# Editing a minibinder against a rotifer BTB domain protein

The target is a potassium channel tetramerisation-type BTB domain-containing protein from Brachionus, possibly just one domain of it.

Target sequence: MDAIEINVGGCIFTTSLNSLTKYNDSVFCKMVNGTHPIGKDKNNLPFIDRSPILFEYILQYLRTDQLDLHKLTNDQTVSLYKALLNEARFYNLKTMIFFLENKIRN

Starting minibinder: GFNAADLKKELKKNKKKLKKWSKKVEAQGGPDSPDVEPEIRAEYEMADDQVAILKTMLRQLAESEARRAQQ

Here is the predicted structure of the unmutated complex.
Amino acid sequence: MDAIEINVGGCIFTTSLNSLTKYNDSVFCKMVNGTHPIGKDKNNLPFIDRSPILFEYILQYLRTDQLDLHKLTNDQTVSLYKALLNEARFYNLKTMIFFLENKIRN
Amino acid sequence: GFNAADLKKELKKNKKKLKKWSKKVEAQGGPDSPDVEPEIRAEYEMADDQVAILKTMLRQLAESEARRAQQ
């Protein structure tokens, strides 16, 4: 497995390059090809100034095409869907956006 | 997805950008000069950051390959 490190909100995440760049229109692919400039940290890792807690769900989606939220209450689930929708829009994850919009409406 | 060959291609492209903008920064007095135009400084810094990021990713991929070859 070809693993790389990425700094999200000060937390270091390790994932495969292939998983991270799974969706061609994502911010992650644009980061690699230079069409979405991002900063770096002191160790020259890509730095994304977003929530690391919410990024764990972004990685779950990138790895599995699914979100596992079954342990939350209804109120917590709706709030999380709205927060994740903001993140999915930031990362330009179109299928995740579609899924979350449907969950919020229904 | 992206692979190491894709990263090497992007690194080469961004090294050319960095060389171009580095020449413009030096023409205005160097990276520490207050005379460097903000737009030129921004382009230089973006290219420099991009080169550093891509080199780090390629190093990490090479380290993973070396560990597998040593098994």
């Amino acid at each position: 497995m070809d693993a790389i490190e990425i700094n999200v909100g000060g937390c270091i995440f390790t994932t495969s390059l292939n998983s991270l760049t799974k969706y061609n229109d994502s911010v992650f692919c644009k980061m690699v090809n230079g069409t979405h400039p991002i900063g770096k940290d002191k160790n020259n890792l890509p730095f994304i100034d977003r929530s690391p807690i919410l990024f764990e769900y972004i990685l779950q989606y990138l790895r599995t095409d699914q979100l596992d939220l079954h342990k939350l209450t209804n109120d917590q689930t709706v709030s999380l869907y709205k927060a994740l929708l903001n993140e999915a829009r930031f990362y330009n994850l179109k299928t995740m956006i579609f899924f979350l919009e449907n969950k919020i409406r229904n | 997805g992206f692979n190491a060959a894709d990263l090497k291609k992007e690194l080469k492209k961004n090294k050319k950008k960095l060389k171009k903008w580095s020449k413009k920064v030096e023409a205005q007095g160097g990276p520490d000069s207050p005379d460097v135009e903000p737009e030129i400084r921004a382009e230089y810094e973006m290219a420099d950051d991009q080169v550093a990021i891509l080199k780090t990713m390629l190093r990490q991929l090479a380290e993973s390959e070396a560990r597998r070859a040593q098994q």

Every structure and binding effect described here is computed rather than measured.

## The binder's N-terminal loop and helices

Q: What does N3A/L7M do to the starting binder, the first parent? Its Asn3 grazes the target's Leu17, while Leu7, in the first helix, rests on the target's Leu17 and Val32.

A: The pair is predicted to impair binding, so the parent stays. The variant cannot be placed reliably, leaving no contacts to explain the result.

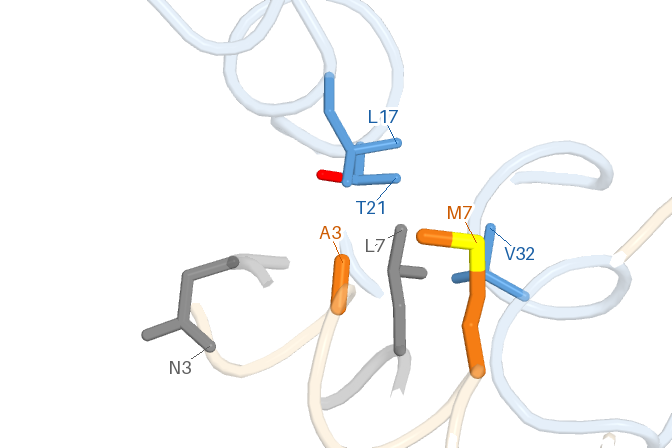
N3A/L7M near the target's Leu17, Thr21 and Val32, with old side chains gray, new ones orange and target residues blue. Here and below, any dashes link polar atoms that lie close in one sampled model; the text follows the consensus of the predictions, so the two can differ.

Q: What about F2W/L7A? Besides Leu7, this replaces the binder's Phe2, which lies against the target's Leu17, Thr21, Cys29 and Val32.

A: This variant is a poorer predicted binder. Trp2 reaches the target's Asn33 but loses Cys29, and Ala7 only brushes Leu17. A bulkier ring and a shortened neighbor may cover this largely nonpolar patch less well.

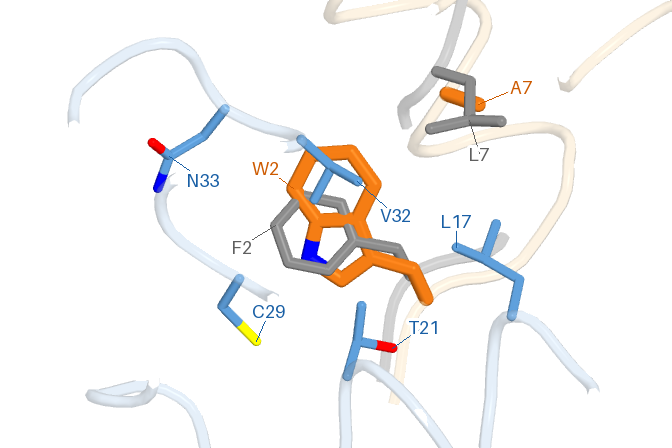
F2W/L7A beside the target's Leu17, Thr21, Cys29, Val32 and Asn33.

Q: Does E43A matter? The binder's Glu43, in the second helix, has no lasting contact with the target.

A: Predicted binding is about the same, and the parent is retained. Ala43 also stays clear of the target, which probably explains why the charge is dispensable.

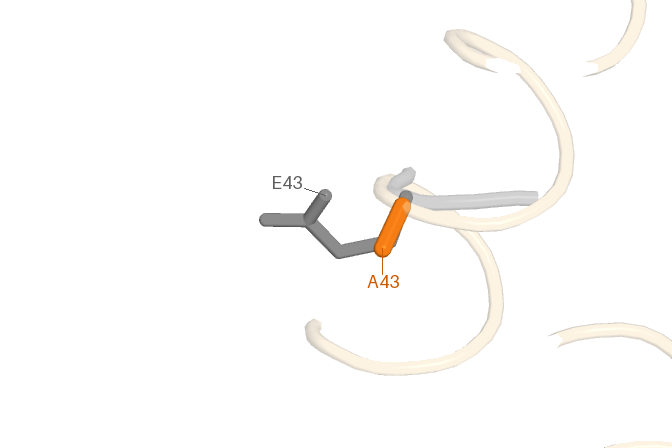
E43A, with no target residue close enough to draw.

Q: How does L7H/E10A fare? The binder's Leu7 touches the target's Leu17 and Val32, and its Glu10 touches Val32 and Asn33.

A: It is predicted to impair binding severely, and no dependable placement emerges. Putting a polar ring against nonpolar residues while trimming the next contact could weaken the first helix's hold.

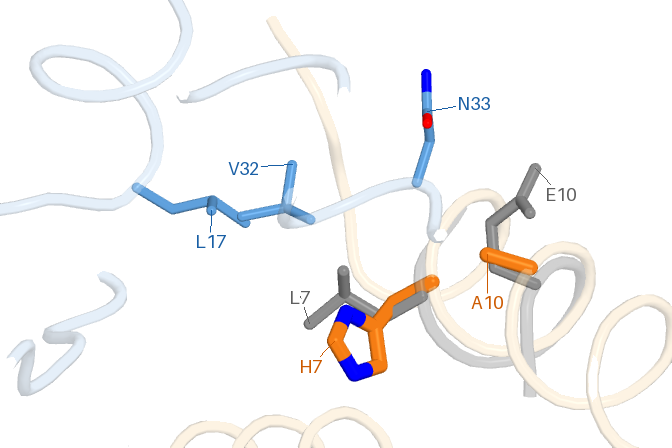
L7H/E10A near the target's Leu17, Val32 and Asn33.

## The surface around the target's Ile4 and Leu17

Q: What follows from G1N/A52E/L61M? The binder's Gly1 skims the target's Asn18 and Thr21, Ala52 meets Lys40 and Asn44, and Leu61 meets Asp2 and Ile4.

A: Predicted binding hardly changes, so the edits are left behind. Asn1 hydrogen-bonds with the target's Asn18, Thr21 and Asn24, Glu52 keeps the same partners, and Met61 adds Leu17, while the binder's Leu7 loses Val32. Exposed hydrogen bonds may gain little because they merely replace bonds to water.

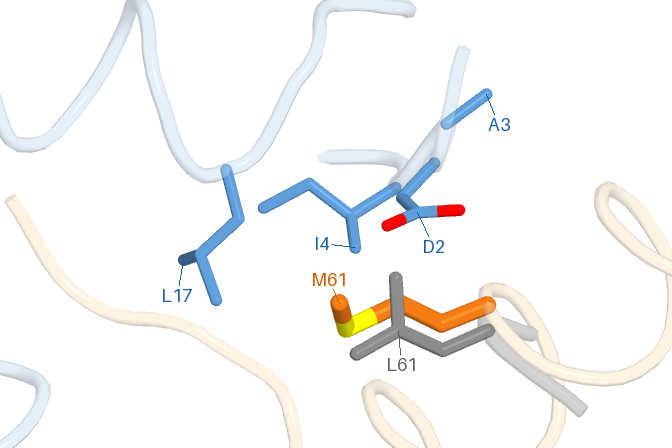
L61M beside the target's Asp2, Ala3, Ile4 and Leu17.

Q: And F2Y/M57F? The binder's Phe2 covers the target's Leu17, Thr21, Cys29 and Val32, and its Met57 leans on Pro46.

A: This pair is predicted to improve binding, and the variant becomes the parent. Tyr2 keeps the ring's contacts and adds a hydrogen bond to the target's Asn33. Phe57 spans the target's Ile4, Ile6 and Pro46, plausibly burying more nonpolar surface. Either edit could be responsible, and the gain comes despite weaker coverage of the target's Val32 and a lost salt bridge from the binder's Arg68 to Asp2.

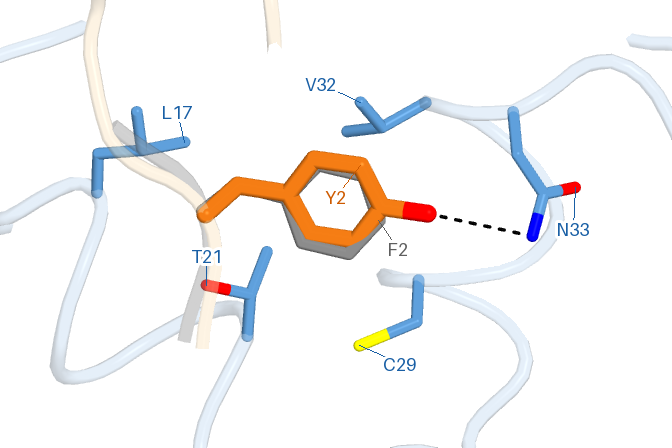
F2Y among the target's Leu17, Thr21, Cys29, Val32 and Asn33.

Q: What happens with Y2N/L61W/S64I? The binder's Tyr2 occupies the target's patch from Leu17 to Asn33, Leu61 touches Asp2 and Ile4, and Ser64 grazes Met1 and Ala3.

A: The result is a far poorer predicted binder, with no trustworthy placement. Asparagine cannot supply a ring's broad surface, and tryptophan may crowd position 61, but these effects cannot be separated.

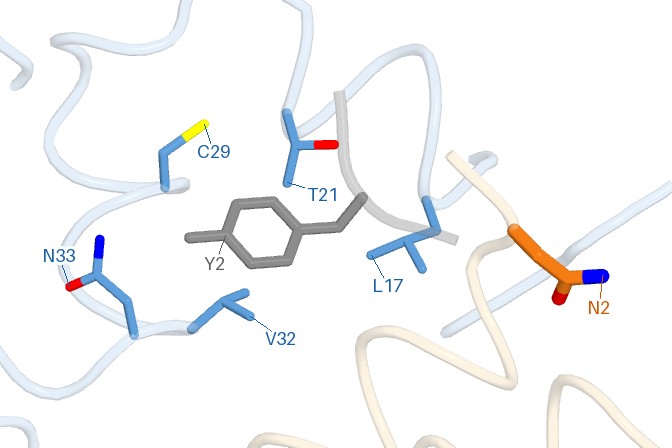
Y2N laid onto the parent's pose, near the target's Leu17, Thr21, Cys29, Val32 and Asn33.

Q: What does L7M/D49F bring? In this parent, Leu7 contacts the target's Leu17, and Asp49 lies against the target's Lys40.

A: The edits are predicted to impair binding greatly, and the arrangement of the complex is uncertain. Phe49 removes a negative charge beside a lysine. Both variants with Met7 lack a reliable placement, so that edit is also suspect.

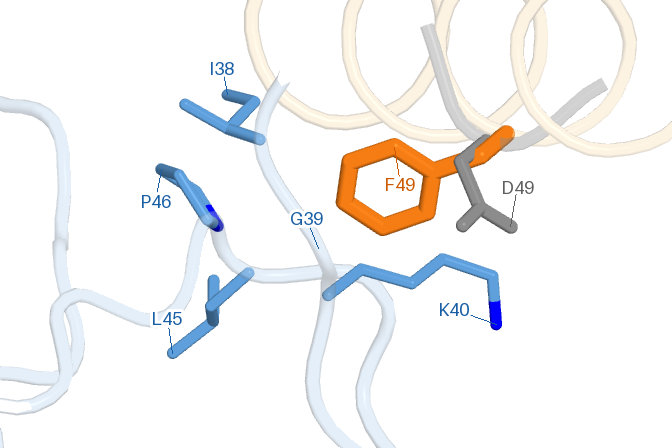
D49F laid onto the parent's pose, near the target's Ile38, Gly39, Lys40, Leu45 and Pro46.

Q: How does K13L/L61F compare? The binder's Lys13 just reaches the target's Asn33, and its Leu61 sits on Asp2 and Ile4.

A: It is a poorer predicted binder. Leu13 makes no persistent contact, while Phe61 adds the target's Ala3 and Leu17. However, the binder's Tyr2 loses its hydrogen bond to Asn33, Phe57 loses Ile6, and Gln60 loses Ile4. The larger ring may gain its contacts by displacing its neighbors.

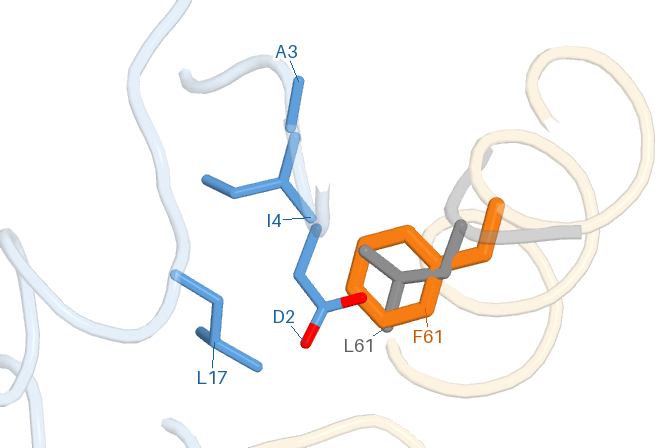
L61F beside the target's Asp2, Ala3, Ile4 and Leu17.

## Beside the target's Asn33 and Pro37

Q: What does E10F do alone? The parent's Glu10 touches only the target's Asn33.

A: It is predicted to improve binding and is carried into a new parent. Phe10 covers the target's Val32 as well as Asn33, and the backbone of the binder's Gly1 gains a hydrogen bond to Asn18. A ring probably shields the nonpolar valine better than a charged side chain can.

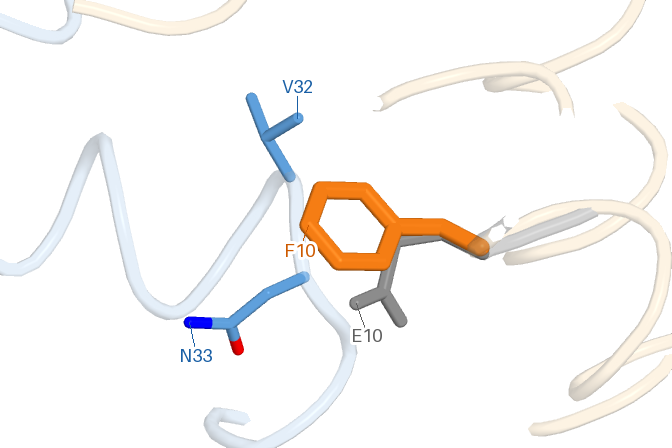
E10F beside the target's Val32 and Asn33.

Q: Does M46Q make a difference? The binder's Met46 rests against the target's Pro37.

A: Predicted binding is essentially unchanged, and the parent stands. Gln46 touches the same proline, suggesting that a polar side chain of similar length serves equally well.

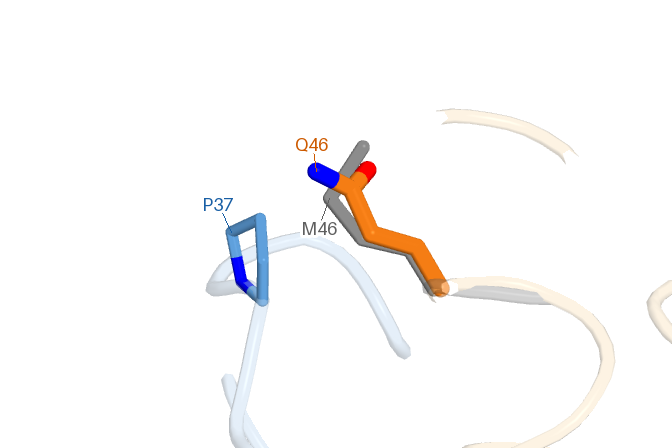
M46Q next to the target's Pro37.

Q: What about N14Q/M46Q/L61I? The binder's Asn14 brushes the target's Asn33, Met46 meets Pro37, and Leu61 meets Asp2 and Ile4.

A: This variant is a better predicted binder, and all three edits pass into the new parent. Gln14 grazes the target's Gly34, Gln46 and Ile61 keep their partners, and the binder's Ser64 gains a hydrogen bond to the backbone of the target's Met1. Since M46Q alone is neutral, the other edits or the combination probably matter, though the contacts explain little.

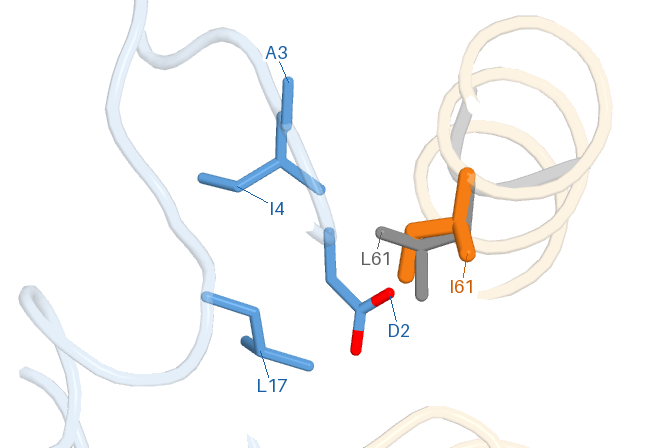
L61I beside the target's Asp2, Ala3, Ile4 and Leu17.

## Around the target's Val32 and Lys40

Q: What comes of F10I/D49N/T56A? The binder's Phe10 covers the target's Val32 and Asn33, Asp49 touches Lys40, and Thr56 touches Asn44.

A: Together they are predicted to impair binding sharply. Ile10 loses Val32, Ala56 still meets Asn44, and Asn49 stays by Lys40 while hydrogen-bonding to the backbone of the target's Ile38. The binder's Ser64 loses its bond to Met1. Giving up both a ring and a charge may outweigh the new hydrogen bond.

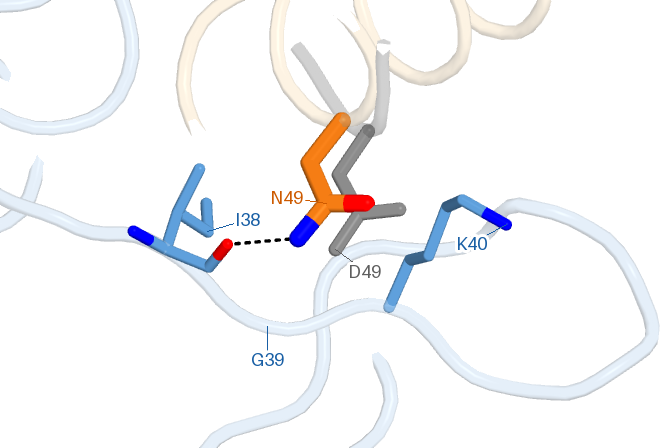
D49N near the target's Ile38, Gly39 and Lys40.

Q: And N3Q/F10Y/D49E? The binder's Asn3 skims the target's Asp2 and Leu17, Phe10 lies on Val32 and Asn33, and Asp49 lies on Lys40.

A: This is a much poorer predicted binder. Gln3 remains peripheral, and Tyr10 and Glu49 keep the old partners. The binder's Phe57 gains the target's Met31, but Tyr2 fits less closely against Asn33 and Gln50 loses its hydrogen bond to Val32's backbone. The larger side chains may shift the fit, though these changes hardly explain so large a drop.

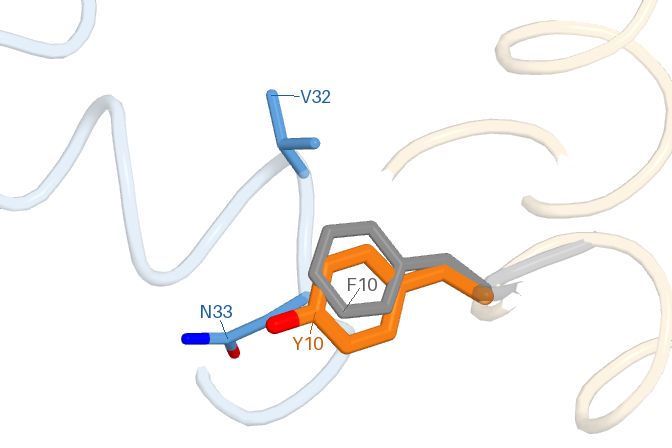
F10Y beside the target's Val32 and Asn33.

Q: What is the effect of Y2S/D49Q? The binder's Tyr2 contacts the target's Leu17, Thr21, Cys29, Val32 and Asn33, and its Asp49 contacts Lys40.

A: The pair is predicted to impair binding heavily. Ser2 has no stable contact, and the binder's Gly1 loses its bond to Asn18. Gln49 hydrogen-bonds to the backbone of the target's Lys40, and the binder's Asn3 settles against Asp2 and Leu17. These gains apparently cannot replace the lost ring and charge.

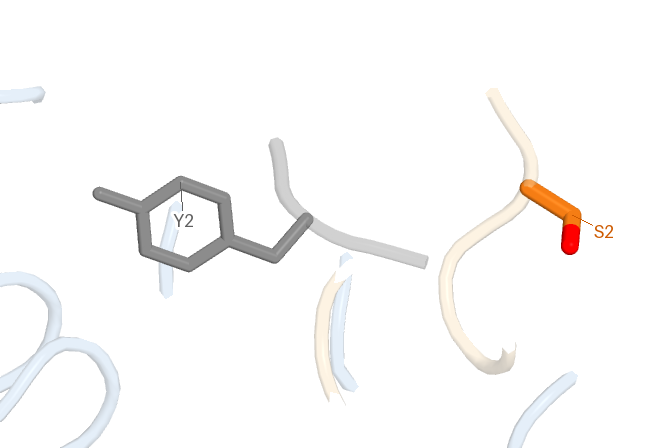
Y2S with the parent laid onto the new pose and no target residue close enough to draw.

Q: How does F10L fare alone? The binder's Phe10 sits over the target's Val32 and Asn33.

A: The variant is a poorer predicted binder. Leu10 touches both residues, but the binder's Tyr2 no longer nestles against Asn33. Nonpolar character alone seems insufficient, and the ring's breadth may also help seat Tyr2.

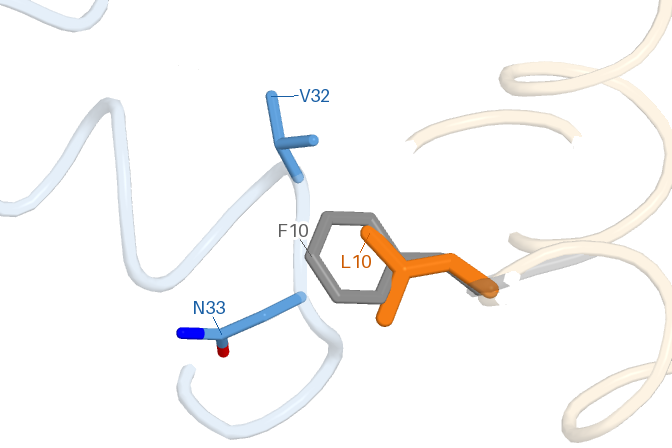
F10L beside the target's Val32 and Asn33.

Q: What does I53L/R68K do? The binder's Ile53 touches the target's Ile38, Lys40 and Pro46, and its Arg68 hydrogen-bonds to the backbone of Met1.

A: It is predicted to impair binding, and the parent is kept. Leu53 loses Lys40, and Lys68 only grazes Met1. The binder's Asp49 gains a salt bridge with Lys40, but its Gln46, Ala52 and Thr56 lose Pro37, Lys40 and Asn44, respectively. The second helix may sit less snugly, through either edit.

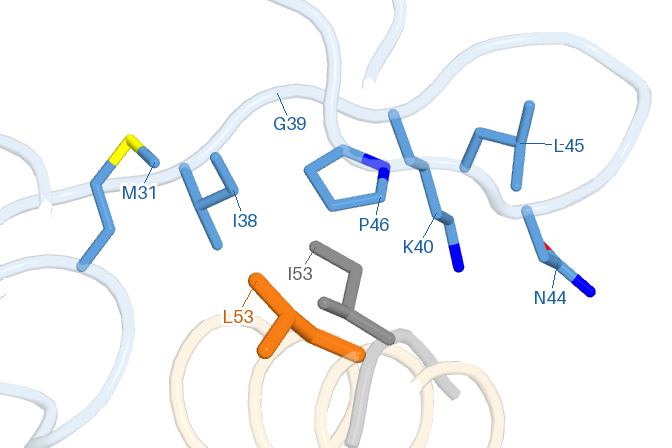
I53L among the target's Met31, Ile38, Gly39, Lys40, Asn44, Leu45 and Pro46.

## What this target wants from a binder

The best design carries F2Y/E10F/N14Q/M46Q/M57F/L61I. It is a far better predicted binder than the start, and its interface is modelled with confidence.

Final sequence: GYNAADLKKFLKKQKKKLKKWSKKVEAQGGPDSPDVEPEIRAEYEQADDQVAILKTFLRQIAESEARRAQQ

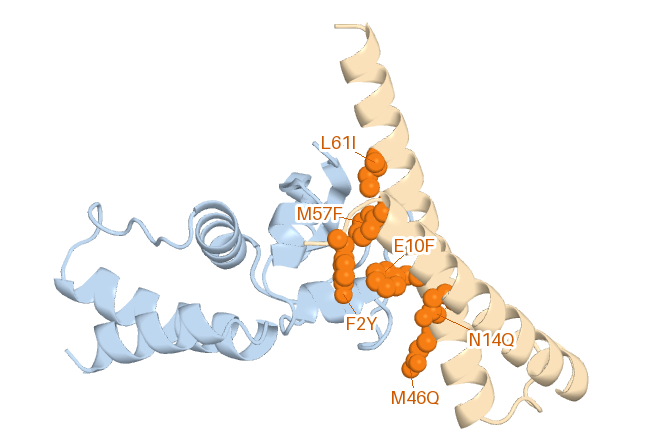
The final complex, with the target pale blue, the binder pale orange and side chains that differ from the start as orange spheres.

The predictions favor aromatic cover for the target's patch around Leu17, Val32 and Asn33. The binder's Tyr2 spans it and hydrogen-bonds to Thr21 and Asn33, with Leu7 alongside. Phe10 has the clearest support, since it outperforms both glutamate and leucine in single edits.

Along the binder's second helix, they favor nonpolar side chains: Ile53 and Phe57 at the target's Pro46, and Phe57 and Ile61 at Ile4. Polar residues complete the fit, with the binder's Gln50 bonding to the backbone of the target's Met31 and Val32, Gln60 to Glu5, and Ser64 and Arg68 to the backbone of Met1. Asp49 appears worth keeping beside the target's Lys40, as every variant replacing it is a far poorer predicted binder. Binder position 43 tolerates alanine, and position 46 takes methionine or glutamine.

The predictions argue against small polar residues or tryptophan at binder position 2, replacements for Leu7 and large rings at 61, although those edits, like the ones at 49, occur only in combinations. They also caution against adding contacts at the expense of neighboring ones.